# An antibody Fv against a cro/C1-type helix-turn-helix protein

The starting design is an antibody Fv that sits with both chains against its target, an HTH cro/C1-type domain-containing protein. All structures here are models, so read every effect on binding as a prediction, not a measurement.

Target: MRNRLKELRARDGYNQTQLAKQAGISRQTVSLIERNEFTPSILTAVKISRVFKERVEDVFIIEEEK

Starting design: VH: QVQLQESGPGLVKPSETLSLTCTVSGFSISSGFWSWIRQPPGKGLEWIGYINQSGRTYFHSPLKSRVTISVDTSKNQFSLKLSSVTAADTAVYYCAKLRESTDPDLGNRLGFDYWGQGTLVTVSS VL: DIQMTQSPSSLSASVGDRVTITCRASENIYKLLAWYQQKQGKAPKLLLYATSNLADGVPSRFSGSGSGTDYTLTISSLQPEDFATYFCQHNLIIPVTFGQGTKLEIK

In silico complex, binder last:
Amino acid sequence: MRNRLKELRARDGYNQTQLAKQAGISRQTVSLIERNEFTPSILTAVKISRVFKERVEDVFIIEEEK
Amino acid sequence: QVQLQESGPGLVKPSETLSLTCTVSGFSISSGFWSWIRQPPGKGLEWIGYINQSGRTYFHSPLKSRVTISVDTSKNQFSLKLSSVTAADTAVYYCAKLRESTDPDLGNRLGFDYWGQGTLVTVSS
Amino acid sequence: DIQMTQSPSSLSASVGDRVTITCRASENIYKLLAWYQQKQGKAPKLLLYATSNLADGVPSRFSGSGSGTDYTLTISSLQPEDFATYFCQHNLIIPVTFGQGTKLEIK
């Protein structure tokens, strides 16, 4: 799974702290998710996606297995 | 030099829709973060909402159901519509641009560095 | 929402005085604070952003400091053109909010 957090933060003018506070999660959690060191729960993924006003599947991309 | 100018009716009847336009020069409206802020006479500043670079809008919660912010890129303008107005909506209305930064640690929400001159909108019968 | 409270609501000072205005946030805003000057009948003007960074064209007599919930604006030597109302504003989350203002009158 990959994510568009860094791209969408830049698009919408957030630093990691601002995104974290708006989504109701810690900055450390944002950082870990951005680096693919932590897979968010469904609830966390929805909270982040709503900040960007994007669908969850458009923020967190599940790659097909080959 | 970025310049912003508000335009629209200065008098609006109660229950009607307040409609304002901000004309932007010196910068493309398809980039940046564009906001409406109001100030009731003799009072403080209230952020109404903004539109981001992706066309997404964000609003102050008590106003959310009554506010629309839109962009017309062909005219380099963005607009405010505030429905169902009352006397409490009497204020000077400003359009403003958020300060941009290339530093990813600061973000682009650093404050409003360009403002229009403001336009008084009075809600009265 | 984050509440911004300024102190004092108003003050009078003489040209040349050192003036300090404070702003308190209802929670930690991580130095994401701006200051504005508004002269009567005019739009606000950005003075400082991210606590201590001077906006373009702002004289160096203006400075800012603070962290956490407590922030200050300092004018090191008050000039006649500094007669205005000053507002703080946080930029941590939406909605962004402003302090109620501090009116500075020159004796």

Numbering runs sequentially along each chain rather than following an antibody scheme. Binder residues are marked heavy or light, and the others belong to the target.

Heavy CDR-H1 and CDR-H2 cover Arg11 to Gly13 and reach Val51, Lys53 and Glu54. CDR-H3 lies on the loop at Gly13 and Tyr14, while the light chain meets helical Thr17, Gln18, Lys21 and Gln22. Each step is compared with the working design, the best one so far.

## The heavy-chain loops

What does heavy Q53H+Y58I do in CDR-H2?

Predicted binding is about the same, and neither substitution is kept. Heavy position 53 only grazes Arg11 as glutamine or histidine. Heavy Ile58 gives up the tyrosine's hydrogen bond to the Val51 backbone and most of its packing on Lys53, so those contacts appear dispensable here.

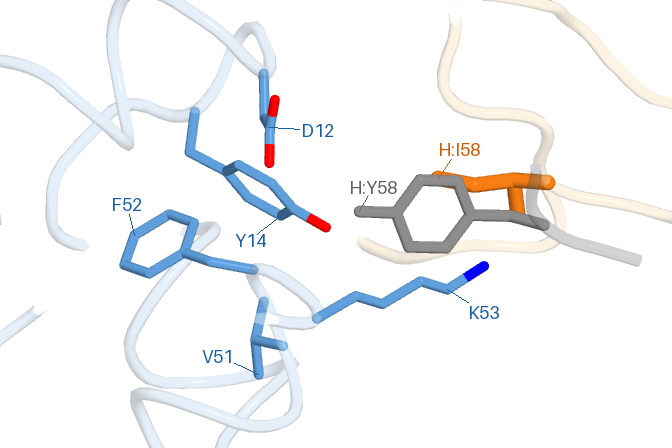
Heavy Y58I near Val51 and Lys53, with the old side chain gray, the new one orange and target residues blue. The close-ups each come from a single predicted structure, whose polar contacts are dashed; a bond that most other predictions lack is treated as absent in the text.

How does heavy G107R+R109K fare in CDR-H3?

It comes out far behind in the prediction, with no reliable pose. Heavy Gly107 lies lightly against Gly13 to Asn15, where arginine may not fit. Heavy Arg109 packs and hydrogen-bonds on Tyr14, and lysine keeps its charge but lacks its flat guanidinium group. Either change could be responsible.

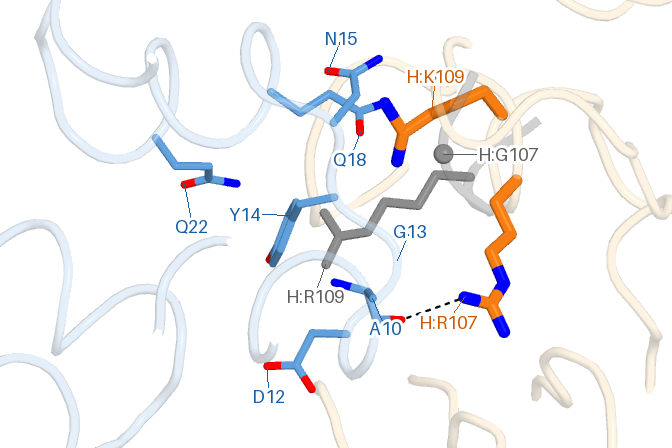
Heavy G107R+R109K beside Gly13, Tyr14 and Asn15.

What comes of heavy N52F+L106K?

This variant is predicted to bind more tightly and becomes the working design. In CDR-H2, heavy Phe52 replaces a hydrogen bond to Asp12 with packing against it. In CDR-H3, heavy Leu106 only brushes Asn15, whereas Lys106 bonds to it through its backbone. The heavy Arg109 backbone also gains a bond to Gln18. A closer fit may explain the gain, though neither substitution is isolated.

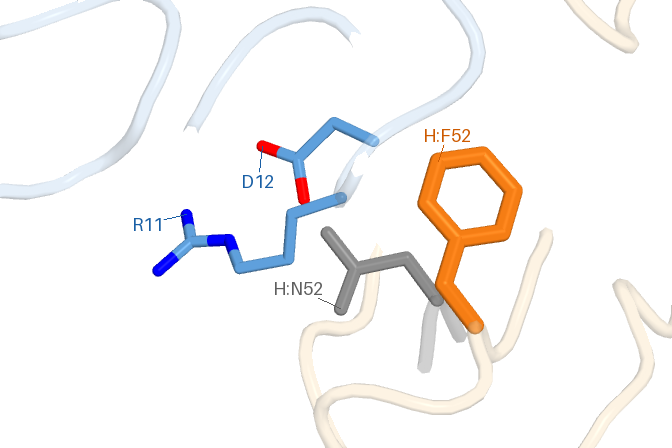
Heavy N52F next to Arg11 and Asp12.

## CDR-H3 and the light chain around Gln18

What happens with heavy R109Q + light L32N?

The model finds no dependable pose and predicts much weaker binding. Heavy Arg109 now bonds along Asp12 to Tyr14 and to Gln18, and light Leu32 in CDR-L1 packs on Gln18. Glutamine shortens the first and removes its charge, while asparagine makes the second polar, so both patches may suffer.

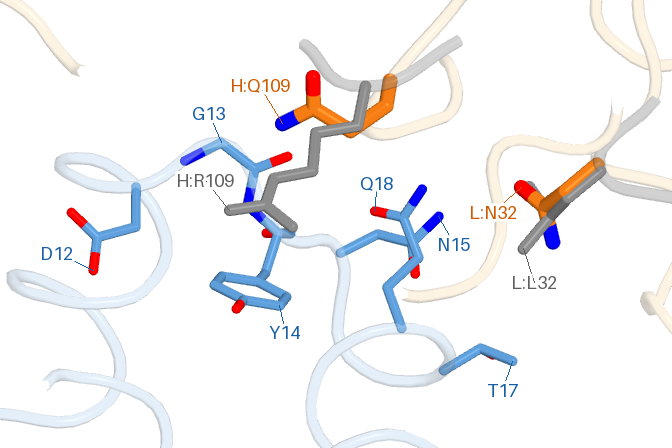
Heavy R109Q + light L32N, laid onto the earlier pose, near Asp12 to Asn15, Thr17 and Gln18.

And heavy K106T + light L92H?

The pair is far inferior by the computed score and has no trustworthy pose. Branched threonine could disturb the backbone bond from heavy Lys106 to Asn15. In CDR-L3, histidine may pack less well than light Leu92 along the hydrocarbon stem of Lys21.

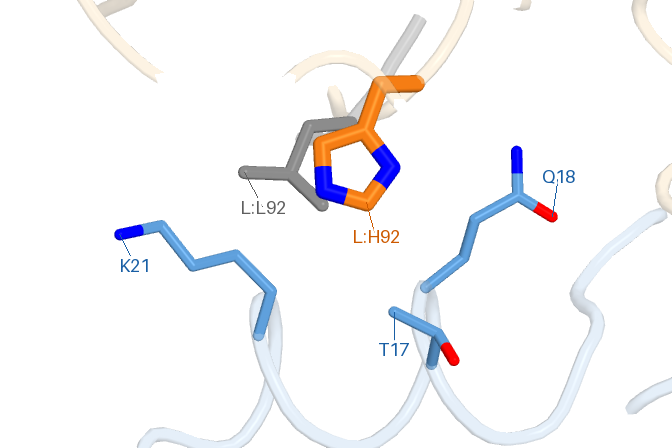
Light L92H facing Thr17, Gln18 and Lys21.

Where does light L32I+L92I lead?

It comes out ahead in the prediction, and both substitutions carry forward. Light Ile32 adds Thr17 to the leucine's packing on Gln18, and light Ile92 extends from Lys21 onto Thr17 and Gln18. Branching nearer the backbone seems to suit this helix face. The gain comes even though heavy Arg109 loses its bond to Tyr14 and heavy Asp105 nears the like-charged Glu34.

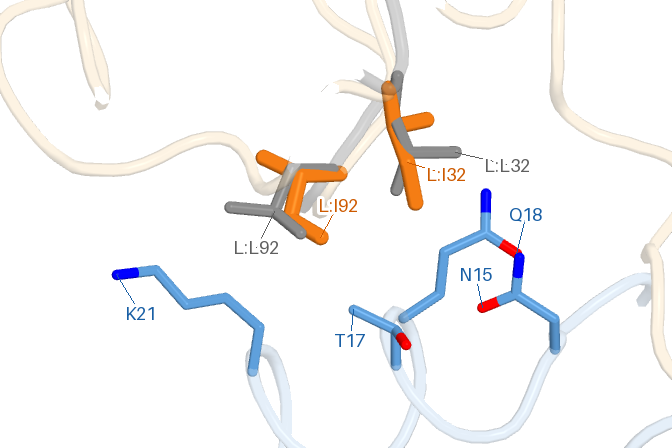
Light L32I+L92I against Thr17, Gln18 and Lys21.

## CDR-L3 at Lys21 and Gln22

How does light I92L+I93F compare?

It is predicted to bind more weakly and is dropped. Light Leu92 again packs only on Lys21, while light Phe93 covers Lys21 and Gln22 as isoleucine does. Light Glu27 also loses a salt bridge to Lys21. Some contacts return, including the heavy Arg109 bond to Tyr14, but apparently do not compensate. This fits a preference for isoleucine at light 92 without proving it.

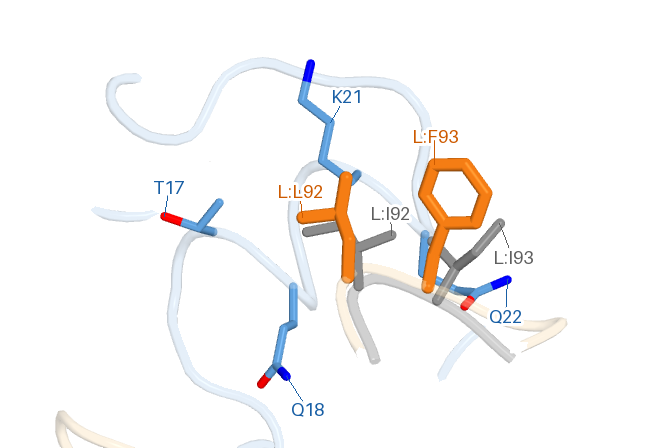
Light I92L+I93F along Thr17, Gln18, Lys21 and Gln22.

What about light I93T+V96P?

The prediction is essentially level, so the working design stands. Light Thr93 maintains the packing on Lys21 and Gln22, suggesting that a smaller, partly polar branched residue suffices. Light position 96 makes no lasting target contact as valine or proline.

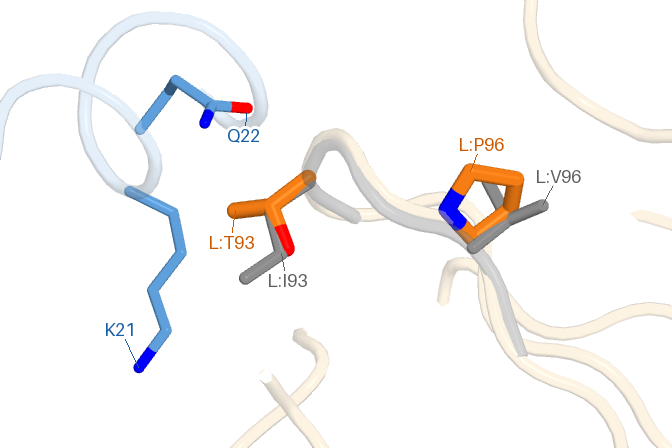
Light I93T+V96P with Lys21 and Gln22.

## The flanks at Lys53 and Thr17

What follows from heavy Y58G + light Y30E?

Predicted binding falls sharply, and the pose becomes uncertain. Heavy Tyr58 packs on Lys53, and light Tyr30 in CDR-L1 packs on Thr17. Glycine removes one side chain entirely, while glutamate trades the other ring for a flexible acid. Thinning both flanks together may be too much.

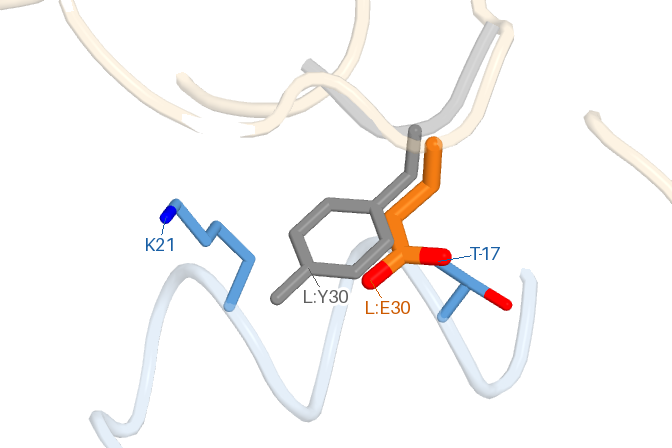
Light Y30E near Thr17 and Lys21.

How does heavy S54N+Y58F turn out?

It ties with the working design in the prediction and is not adopted. Heavy Asn54 loses the serine's packing on Arg11, while heavy Phe58 still rests on Lys53, so the tyrosine hydroxyl looks optional. Heavy Arg56 switches its salt bridge from Glu54 to Asp12 and bonds to the Phe52 backbone of the target.

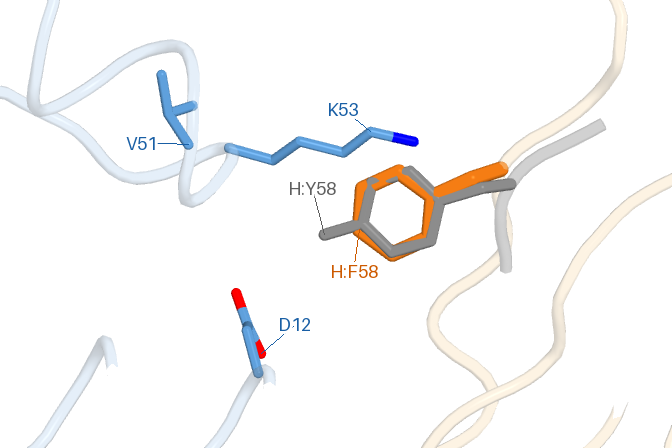
Heavy Y58F among Asp12, Val51 and Lys53.

## CDR-H3 and CDR-L1

What is the effect of heavy D105N + light I32R?

This step is predicted to bind far more weakly, with no convincing pose. Neutralizing heavy Asp105 would relieve repulsion from Glu34 but forfeit a salt bridge to Arg9. Light Arg32 puts a long, charged chain where isoleucine fits against Thr17 and Gln18. Both are plausible costs.

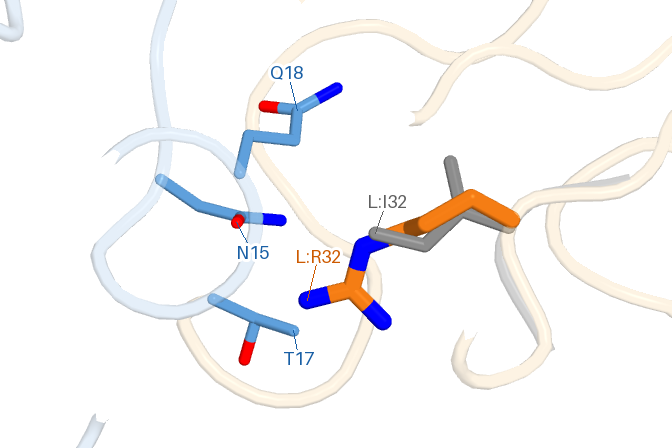
Light I32R, laid onto the earlier pose, beside Asn15, Thr17 and Gln18.

What does heavy L98N + light Y30D bring?

It is superior by the computed score and becomes the working design. Heavy position 98 has no stable target contact before or after, and light Asp30 packs on Thr17 as tyrosine does. Elsewhere, the light Asn28 backbone bonds to Lys21, heavy Asn108 packs on Gly13, and heavy Arg56 bonds to the target's Phe52 backbone, while heavy Arg109 releases Gln18.

The substituted residues' own contacts do not explain the gain, so the loops may be settling differently. Evidently light 30 can do without a ring and can carry an acid.

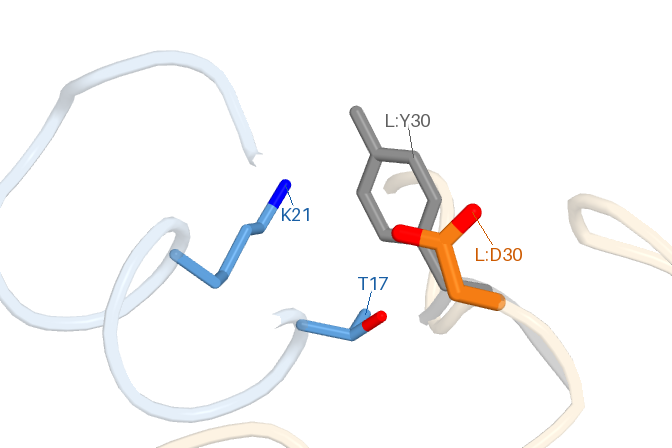
Light Y30D beside Thr17 and Lys21.

## The heavy chain along Lys6 to Tyr14

What happens to CDR-H3 with heavy P104W+G107L?

The variant comes out behind in the prediction and is set aside. Heavy Pro104 packs on Lys6 and Ala10 and bonds to Arg9 through its backbone, but tryptophan holds no steady contact. Heavy Leu107 reaches Ala10, where glycine only skims Asn15, and heavy Arg109 regains Gln18. These additions seem not to replace the proline's compact fit.

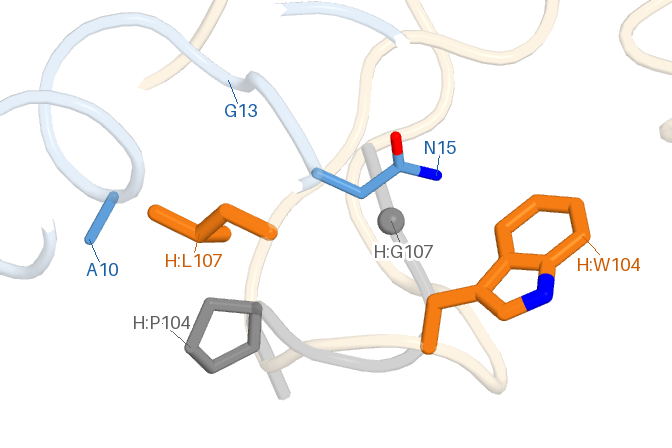
Heavy P104W+G107L near Ala10, Gly13 and Asn15, with the old binder laid onto the new pose.

How does heavy R109F + light D30T do?

By the computed score it is greatly inferior, and no pose is reliable. Phenylalanine might pack on Tyr14, but its ring cannot make the bonds from heavy Arg109 to the Asp12 and Gly13 backbone. Threonine also removes the charge of light Asp30 beside Thr17, which may contribute.

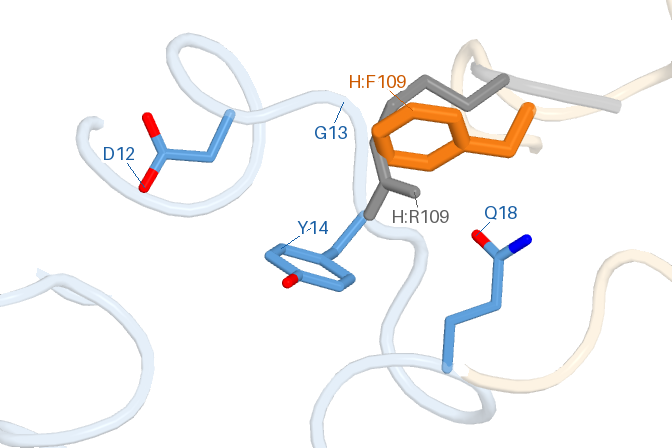
Heavy R109F near Asp12, Gly13, Tyr14 and Gln18.

And heavy N108L+R109Y?

Much weaker binding is predicted, without a credible pose. Heavy Asn108 packs on Gly13 and bonds to Gln18 through its backbone, an arrangement leucine could upset. Tyrosine's hydroxyl is probably a poor stand-in for the several hydrogen-bond donors of heavy Arg109.

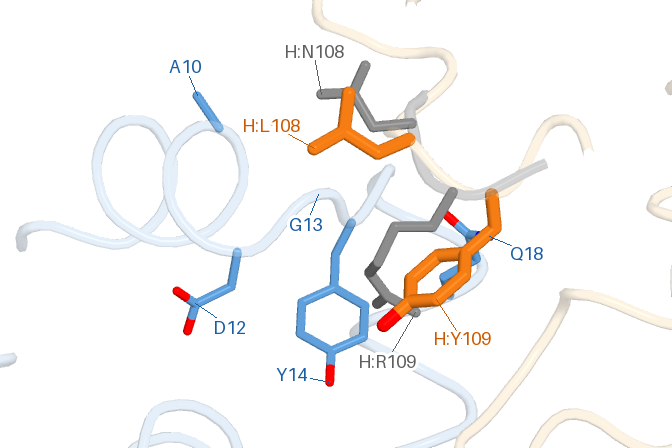
Heavy N108L+R109Y around Asp12, Gly13, Tyr14 and Gln18.

What results from heavy Q53D+D105I?

The pair lands far behind in the prediction, with its placement unresolved. Heavy Gln53 now bonds to the Arg11 backbone, and aspartate is shorter and cannot donate such a bond. Isoleucine, like asparagine before it, cannot form the salt bridge from heavy Asp105 to Arg9.

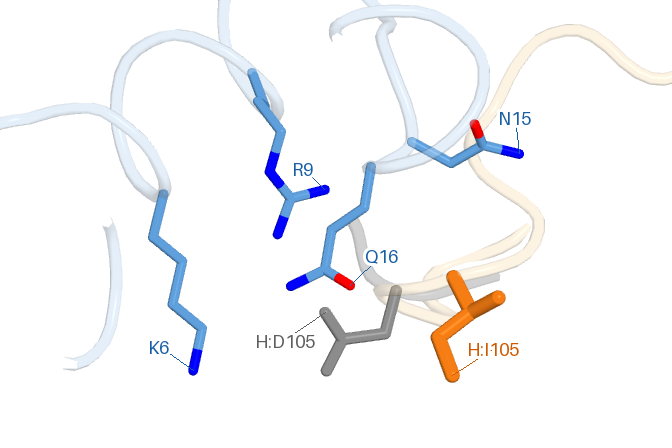
Heavy D105I near Lys6, Arg9, Asn15 and Gln16.

Where does heavy F33Y+K106L come out?

It is predicted to bind more weakly and is not kept. In CDR-H1, heavy Tyr33 adds bonds to the Arg11 and Gly13 backbone but loses the phenylalanine's packing on Arg11. Heavy Leu106 makes a backbone bond to Asn15, which lysine by now only grazes, and heavy Arg56 gains a salt bridge to Asp12. With so much added, the contacts do not readily explain the decline.

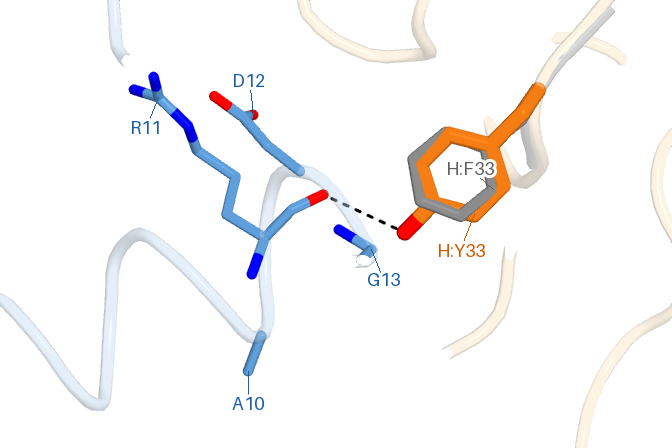
Heavy F33Y against Ala10, Arg11, Asp12 and Gly13.

## The whole interface

The best design carries heavy N52F+L98N+L106K and light Y30D+L32I+L92I. It comes out far ahead of the start in the prediction, with moderate confidence in the modeled interface.

Final design: VH: QVQLQESGPGLVKPSETLSLTCTVSGFSISSGFWSWIRQPPGKGLEWIGYIFQSGRTYFHSPLKSRVTISVDTSKNQFSLKLSSVTAADTAVYYCAKNRESTDPDKGNRLGFDYWGQGTLVTVSS VL: DIQMTQSPSSLSASVGDRVTITCRASENIDKILAWYQQKQGKAPKLLLYATSNLADGVPSRFSGSGSGTDYTLTISSLQPEDFATYFCQHNIIIPVTFGQGTKLEIK

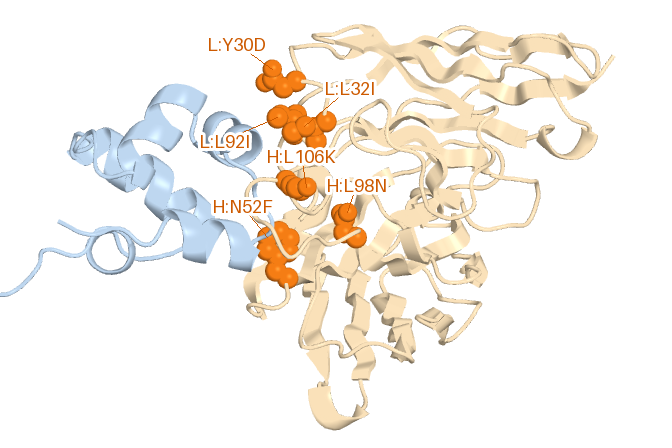
The final complex, target pale blue and binder pale orange, with side chains that differ from the start as orange spheres.

What does this target want from a binder?

Because substitutions come in pairs, each preference is an inference. At Arg11 to Tyr14, the predictions favor phenylalanine packing from heavy 33 and 52, with arginine at heavy 109 bonding to the target backbone. On the helix from Lys6 to Ala10, they favor compact heavy Pro104 and acidic heavy Asp105 opposite Arg9. Across Thr17, Gln18 and Lys21, they favor branched hydrophobic side chains, especially isoleucine at light 32 and 92, with aspartate accepted at light 30.

There is more latitude at heavy 58, where phenylalanine or isoleucine can serve, and at light 93, where threonine can. The predictions argue against replacing heavy Arg109 or Asp105, enlarging heavy Pro104 or Gly107, and placing polar or charged residues at light 32 or 92. Extra hydrogen bonds alone do not ensure tighter predicted binding.